Antibody substitutions against a Paramecium saposin B-type protein

The target is a saposin B-type domain-containing protein from Paramecium: MLKQIILLLFFTSILTIDCDYCKAELLDSLRVKTDSVIIKCLDSDFSKNPVGTIFGNCLSIQGVDSSKIKQLVSCITSNCWDQWINQKNEQFLF

The starting antibody Fv, with heavy and light chains each numbered sequentially, is: VH: QVQLQQSGAEVKKPGESLKISCEASGYTSTYNYIGWVRQMPGKGLEWMGIIDLRKGKTRYSPPFQGQVTITADRSITTAYLEWSSLKASDTAMYYCARPILLGYRDYDSPWGQGTLVTVSS VL: DIQMTQSPDSLAVSLGERATINCESSQTLFYSEYNRNFLAWYQQKPGQPPKLLISWASNRASGVPDRFSGSGSGTSFTLTISSLQAEDVAVYYCQQMLKSPRTFGQGTRLEIK

This is the structural model for those sequences.
Amino acid sequence: MLKQIILLLFFTSILTIDCDYCKAELLDSLRVKTDSVIIKCLDSDFSKNPVGTIFGNCLSIQGVDSSKIKQLVSCITSNCWDQWINQKNEQFLF
Amino acid sequence: QVQLQQSGAEVKKPGESLKISCEASGYTSTYNYIGWVRQMPGKGLEWMGIIDLRKGKTRYSPPFQGQVTITADRSITTAYLEWSSLKASDTAMYYCARPILLGYRDYDSPWGQGTLVTVSS
Amino acid sequence: DIQMTQSPDSLAVSLGERATINCESSQTLFYSEYNRNFLAWYQQKPGQPPKLLISWASNRASGVPDRFSGSGSGTSFTLTISSLQAEDVAVYYCQQMLKSPRTFGQGTRLEIK
Repeated sequence: MLKQIILLLFFTSILTIDCDYCKAELLDSLRVKTDSVIIKCLDSDFSKNPVGTIFGNCLSIQGVDSSKIKQLVSCITSNCWDQWINQKNEQFLF
Repeated sequence: QVQLQQSGAEVKKPGESLKISCEASGYTSTYNYIGWVRQMPGKGLEWMGIIDLRKGKTRYSPPFQGQVTITADRSITTAYLEWSSLKASDTAMYYCARPILLGYRDYDSPWGQGTLVTVSS
Repeated sequence: DIQMTQSPDSLAVSLGERATINCESSQTLFYSEYNRNFLAWYQQKPGQPPKLLISWASNRASGVPDRFSGSGSGTSFTLTISSLQAEDVAVYYCQQMLKSPRTFGQGTRLEIK
């Protein structure tokens, strides 16, 4: 029973694009694989322009491969934004 | 762009139940929160509480805790404000709004048009 | 809860003149981790929902005329209308966004003198 539950959880991870996948793709596109780019770009002012545009421009400035920007931004906004931004917002909402 | 559409005006008697709605339209995959605001006739704005549409988590302002229920449809696009037993003092305009959040644009935080609830004998 | 106090409660200003509305919070609204003041300003005209004017104390919302500006930090904030227009007659609210419940000021009614 426990072995089957572990195997099922493993399969669901493989079948889904999640935030860990998107983060790994971002780090692979960087010369120095560190969270400092993520921290810096999440500190942008998102209030005036589309979040994907602001985050993407920041990633470009930080040296992310320009051929990857659109895909990475789409991945991150779809799969990471809840964890990276919305969870931080919960302390201000609840 | 996200828009919030509220259900129509209600005229009710004390003791009746009521459930009003706030439907979000437009793409919102990263934005899951709806807040409720009361404005009694001639008075200011009062924050009532909030719901996470995806998770169902709620938080109420103290005066509203136990007085009203905030719920959501599993479709993650509609929030509800519900009274089990209305009082005359519940007569007010009720707005839903998507709160201003870190990582979002100002036009991602609209207000609904309001639902006027009138409770009288 | 964070109390929000506006001053004045009502204000009459001549067309073309400067209008100033103040908002005080009972606690600092500055959050150092995000380097932001968690304060918004809204305009509400009769029969309409509130409209966002200023976010994060000083960021003018899309479509809001340049005559509207927000300033201040910490516990003291100001909304300024540099040249009052007839369409600016409304009630103005500040709101803190730092702690639940996200309380509003009591409102300031702005009229043409």

Nothing here is measured experimentally; all structures and binding effects are computational predictions.

As for heavy Y104→W/R105→D, in CDR-H3, the binder ends up with about the same predicted affinity. Tryptophan keeps the tyrosine's hydrogen bond to target N86 but leans on target W81 instead of I85. Aspartate bonds to the target V51 backbone, where arginine only grazed the surface. Gains and losses seem to balance, and the starting design remains the parent sequence.

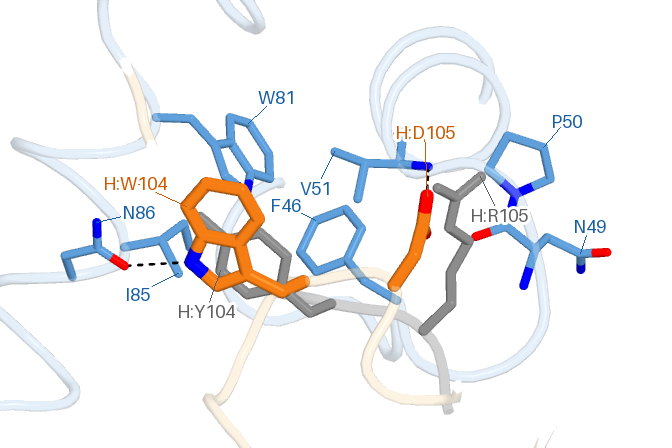
Heavy Y104→W/R105→D near target V51, W81, I85 and N86, with old side chains gray, new ones orange and target residues blue. Throughout, dashed lines are the polar contacts of just the one model drawn; only those that persist from model to model count as bonds in the text.

Heavy Y104→D improves predicted binding. The small aspartate gives up the bond to target N86 and hardly reaches I85, but in CDR-H1, heavy T30 now bonds to target D82, and heavy Y31 rests against target D82 and I85. The benefit may come from this neighboring loop settling closer. This mutant becomes the parent sequence.

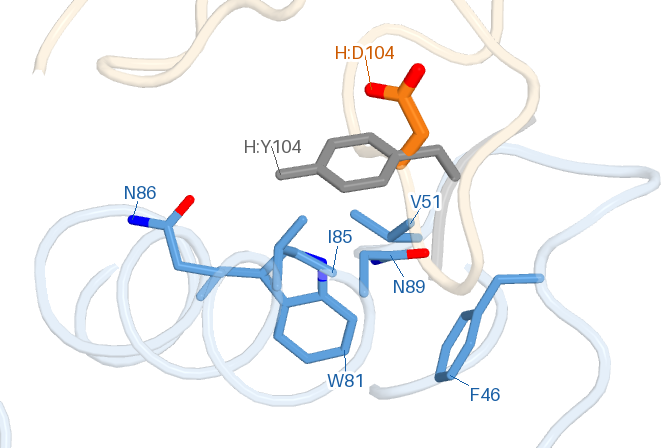
Heavy Y104→D with target V51, I85 and N86.

It seems that the heavy L102→R/light Y34→E mutant binds less strongly than the parent sequence in the prediction. The CDR-H3 leucine and CDR-L1 tyrosine both lay against target F92, whose nonpolar ring probably suits charged neighbors poorly. The mutant cannot be placed reliably, so its contacts are unknown.

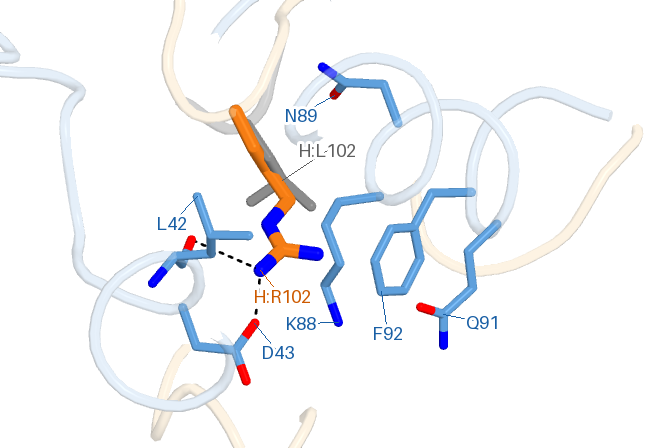
Heavy L102→R with target K88, N89 and F92.

With heavy Y107→W/light Y31→S, the binder is expected to bind about as well as before. In CDR-H3, tryptophan loses the tyrosine's hold on target F46, S47 and N49. In CDR-L1, serine loses contact with target Q91 and F92. New links from heavy K55 to target E90 and from light Y34 to target Q91 may compensate. Neither substitution is kept.

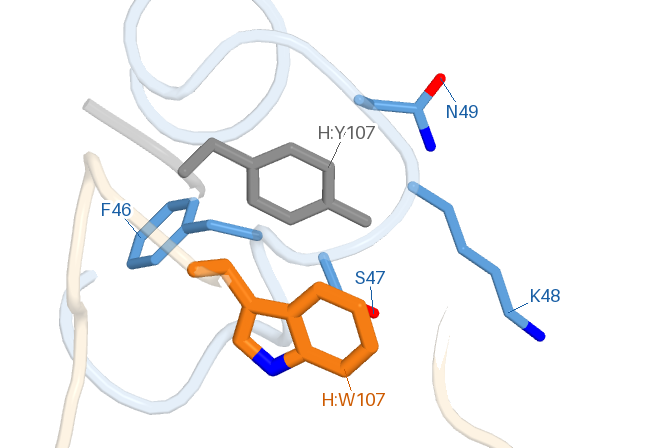
Heavy Y107→W with target F46, S47 and N49.

Light E33→K/L98→F greatly improves predicted binding. The CDR-L1 glutamate scarcely met target D43, another acid. Lysine forms a salt bridge with it and bonds to its backbone, while its own backbone pairs with that of target F46 and S47. In CDR-L3, phenylalanine replaces leucine against target F92, setting ring beside ring. The binder shifts, drawing heavy T30 and Y31 off target D82 and bringing heavy L101 and L102 onto target N86 and I85, respectively. Charge matching and aromatic contact may both contribute, and both substitutions enter the parent sequence.

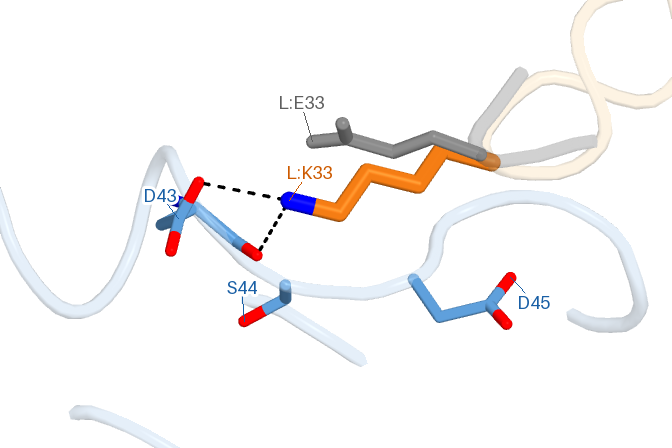
Light E33→K with target D43, S44 and D45, the old binder overlaid on the new pose.

The light Y31→D mutant appears, by computation, to bind far less strongly than the parent sequence. Tyrosine covered target F92, whereas the short, charged aspartate hardly reaches it. The binder moves, and heavy L102 leaves target I85. The lost ring probably helps hold the arrangement together.

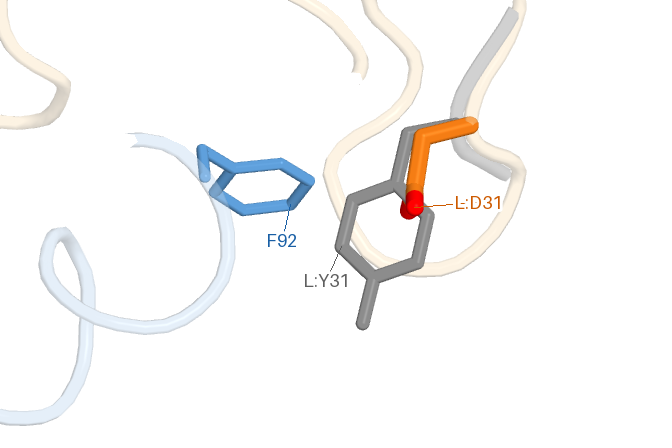
Light Y31→D with target F92, the old binder overlaid on the new pose.

As for heavy Y33→M/light F38→W, predicted binding ends up far worse. The CDR-H1 tyrosine bonded to target E90 and touched L93 and F94; methionine keeps only the last of these. The CDR-L1 tryptophan still meets target F92, but heavy L102 loses that ring and heavy P99 loses target L93. The missing tyrosine, crowding by tryptophan, or both could be responsible.

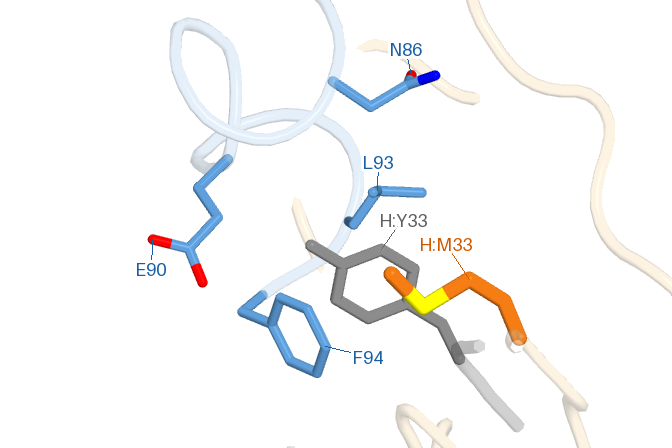
Heavy Y33→M with target E90, L93 and F94.

Heavy L102→S/light M97→R sharply weakens predicted binding. The leucine spanned target I85, N89 and F92, while the CDR-L3 methionine only brushed F92. No dependable placement emerges, but shrinking a nonpolar side chain and adding a charge near the same target ring could each be costly.

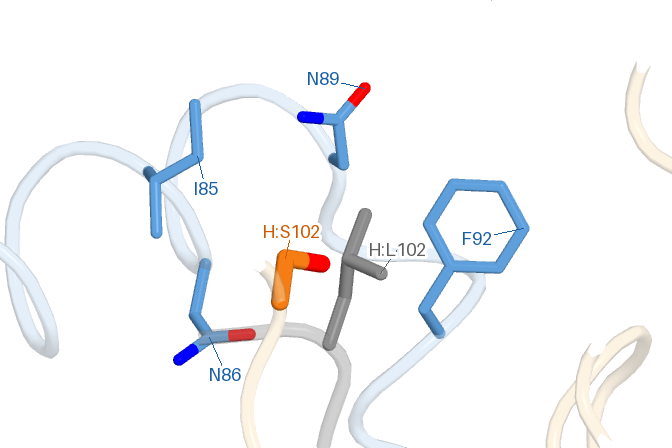
Heavy L102→S with target I85, N89 and F92.

It seems that the heavy Y31→F/Y33→R mutant has far lower computed affinity than the parent sequence. In CDR-H1, heavy Y31 rested on target Q83 and Q87, and heavy Y33 engaged target E90, L93 and F94. Arginine could in principle pair with the glutamate, but it may replace the ring poorly against the nonpolar residues. The mutant's position is too uncertain to check this.

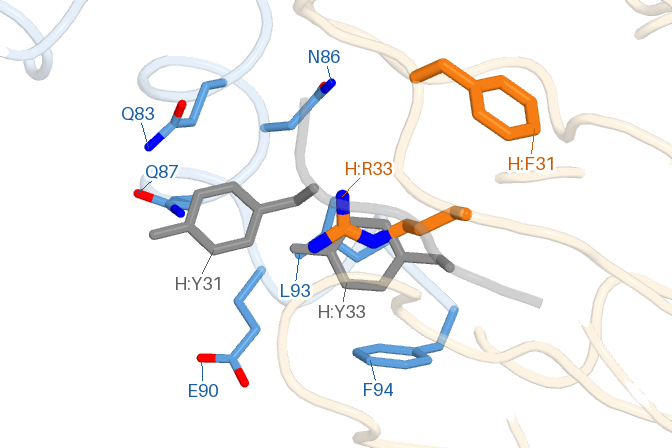
Heavy Y31→F/Y33→R with target Q83, Q87, E90, L93 and F94.

With heavy Y33→F/K57→L/D104→W and light S32→G, the binder is predicted to bind worse. Phenylalanine and the CDR-H2 leucine preserve nonpolar contacts but remove the hydrogen bond and salt bridge to target E90. Tryptophan trades the aspartate's bond to target N86 for contact with target V51, T77 and W81, while light position 32 in CDR-L1 stays peripheral. Depriving target E90 of partners plausibly outweighs the added surface, though no substitution is isolated.

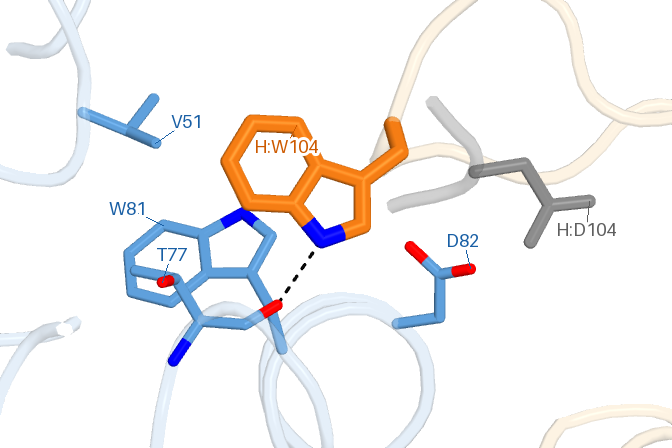
Heavy D104→W with target V51, T77, W81 and D82, the old binder overlaid on the new pose.

Light Y31→S, on its own, greatly weakens modelled binding. Serine makes no lasting contact where tyrosine met target F92, and the binder shifts much as it does with aspartate, suggesting that losing the ring matters more than adding charge. The same substitution was tolerated beside heavy Y107→W in an earlier parent sequence, so its cost apparently depends on context.

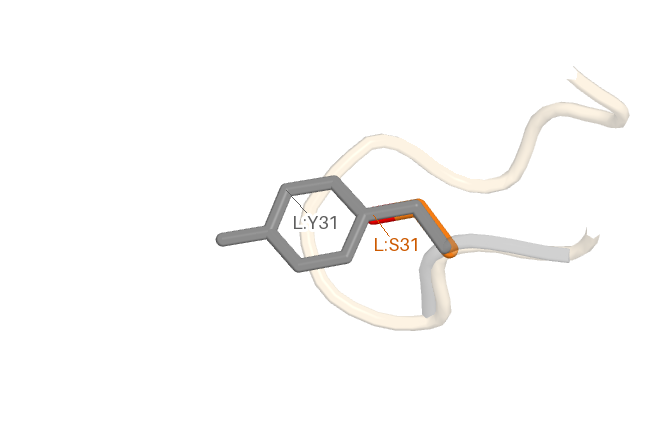
Light Y31→S, with the old binder overlaid on the new pose and no target residue close enough to draw.

The heavy R105→D/light F98→L mutant seems, in the prediction, to bind far less strongly than the parent sequence. By now the arginine bonds to the target T77 backbone and forms a salt bridge with target D82, which aspartate would likely repel. That bridge was absent when heavy R105→D was first tolerated. Restoring leucine also removes an aromatic partner of target F92. With no reliable placement, either change could explain the loss.

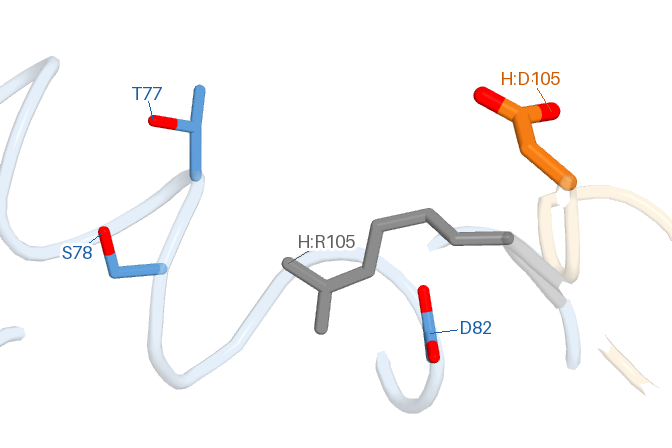
Heavy R105→D with target T77, S78 and D82, the mutant overlaid on the earlier pose.

As for heavy Y33→F/L102→P/R105→D with light S100→T, expected binding ends up far worse. The old heavy residues engaged target E90, F92 and D82, respectively, and the CDR-L3 serine touched target F94. The new contacts cannot be resolved. A missing hydroxyl, a proline constraining CDR-H3 and a reversed charge are all possible causes.

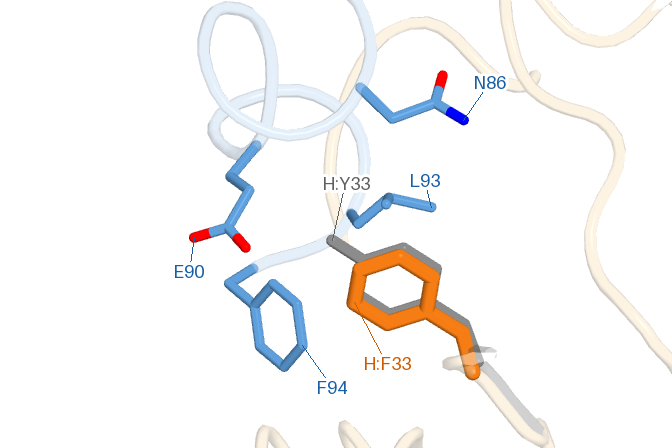
Heavy Y33→F with target E90, L93 and F94, the mutant overlaid on the earlier pose.

Heavy I51→R/light S32→T has essentially no effect on predicted binding. Before and after, the CDR-H2 position only skims target F94, and the CDR-L1 position skims target D45 and S47. Such marginal sites probably have room for these changes. The parent sequence stands.

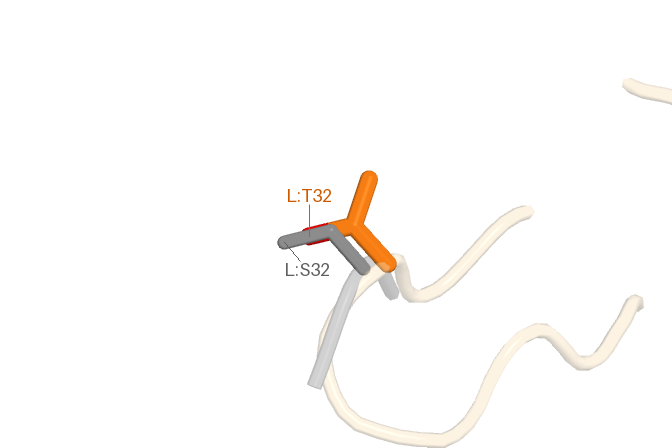
Light S32→T, with no target residue close enough to draw.

It seems that the mutant with heavy T30→M/Y107→D/D108→K and light Y34→F binds more strongly than the parent sequence, as computed. In CDR-H3, lysine replaces an unengaged aspartate and forms a salt bridge with target D82. Light F34 keeps the tyrosine's contacts with target F46 and I85 but loses its bond to N89. Heavy M30 and D107 make no persistent contact, while heavy R105 settles against target W81. The new salt bridge is an attractive explanation, but it is not tested alone. All four substitutions are carried forward.

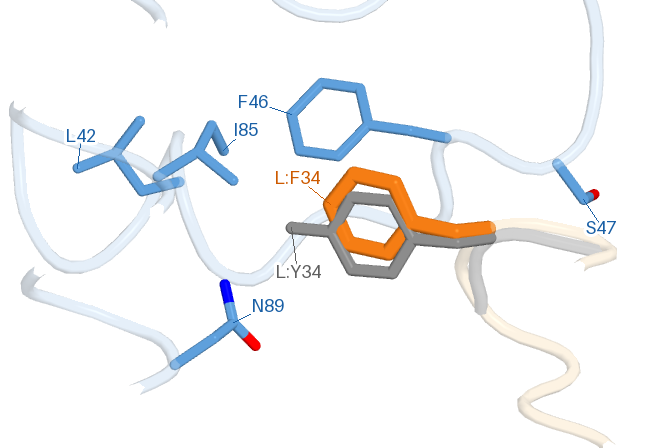
Light Y34→F with target F46, I85 and N89.

With heavy P99→D, the binder ends up far worse in predicted affinity. This proline, at the base of CDR-H3, lay against target L93. The mutant has no trustworthy placement, but aspartate probably puts an unwelcome charge beside that leucine and may also loosen the loop.

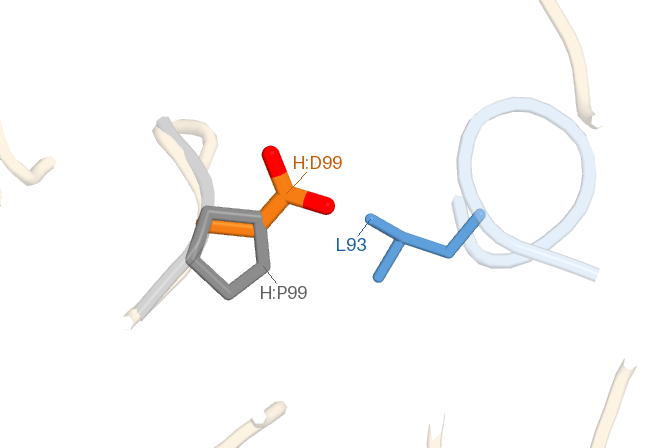
Heavy P99→D with target L93, the mutant overlaid on the earlier pose.

Heavy Y31→F/P99→A with light Y31→P/F38→Y severely weakens computed binding. Light P31 no longer holds target F92, although light Y38 does, and heavy A99 scarcely reaches target L93. The binder shifts, and the ring at heavy position 31 moves from target Q83 and Q87 to I85 and N86. Thinner coverage of target F92 and L93 is a likely cause.

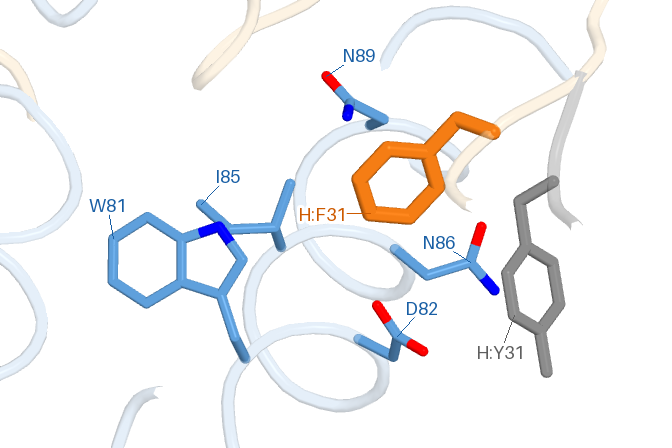
Heavy Y31→F with target I85 and N86, the old binder overlaid on the new pose.

The mutant with heavy R105→D and light K33→E/F34→Y/R102→W appears to bind far less strongly than the parent sequence in the prediction. Acids replace salt-bridge partners of target D82 and D43, and CDR-L3 loses the arginine that bonded to the target F92 backbone. The ring beside target F46 and I85 regains its hydroxyl. Charge repulsion is plausible, but no reliable complex emerges to confirm it.

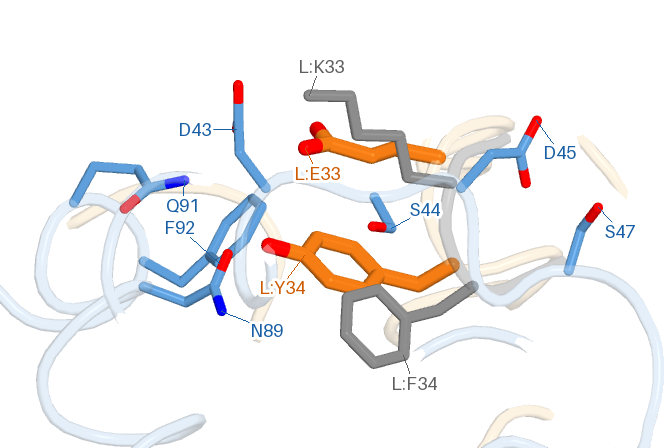
Light K33→E/F34→Y with target D43, S47 and N89, the mutant overlaid on the earlier pose.

The best design overall carries heavy T30→M/Y104→D/Y107→D/D108→K and light E33→K/Y34→F/L98→F. It is predicted to bind far better than the start, with moderate confidence in its modelled interface.

Its sequence is: VH: QVQLQQSGAEVKKPGESLKISCEASGYTSMYNYIGWVRQMPGKGLEWMGIIDLRKGKTRYSPPFQGQVTITADRSITTAYLEWSSLKASDTAMYYCARPILLGDRDDKSPWGQGTLVTVSS VL: DIQMTQSPDSLAVSLGERATINCESSQTLFYSKFNRNFLAWYQQKPGQPPKLLISWASNRASGVPDRFSGSGSGTSFTLTISSLQAEDVAVYYCQQMFKSPRTFGQGTRLEIK

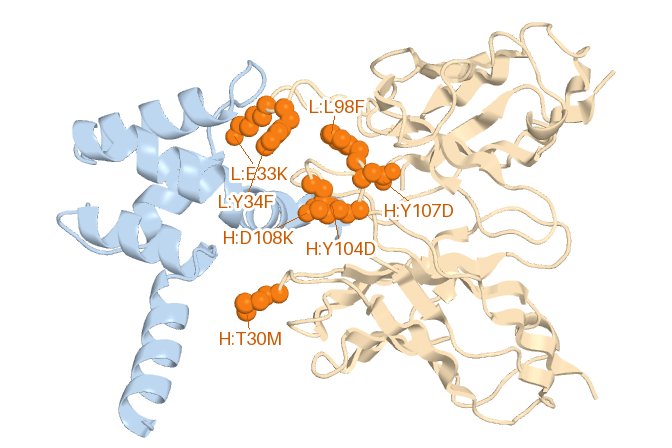
The whole final complex, with the target pale blue, the binder pale orange and side chains that differ from the start as orange spheres.

The predictions favor a binder that surrounds the target's terminal F92, L93 and F94 with aromatic and nonpolar side chains. Light Y31, F38 and F98, with heavy L102, enclose target F92, while heavy Y33, I50, P99 and L101 meet target L93, and the first two also reach F94. Single substitutions give the clearest support for keeping light Y31 and heavy P99.

Around this core, the predictions favor partners for the target's acids: light K33 for target D43, heavy R105 and K108 for target D82, and heavy K57 with the heavy Y33 hydroxyl for target E90. These preferences come from combined substitutions, so they are individually less certain. Bulk is not always useful, since aspartate is preferred to tyrosine at heavy position 104. The changes to avoid, on these predictions, are small or charged replacements in the nonpolar core and acids in place of established salt-bridge partners.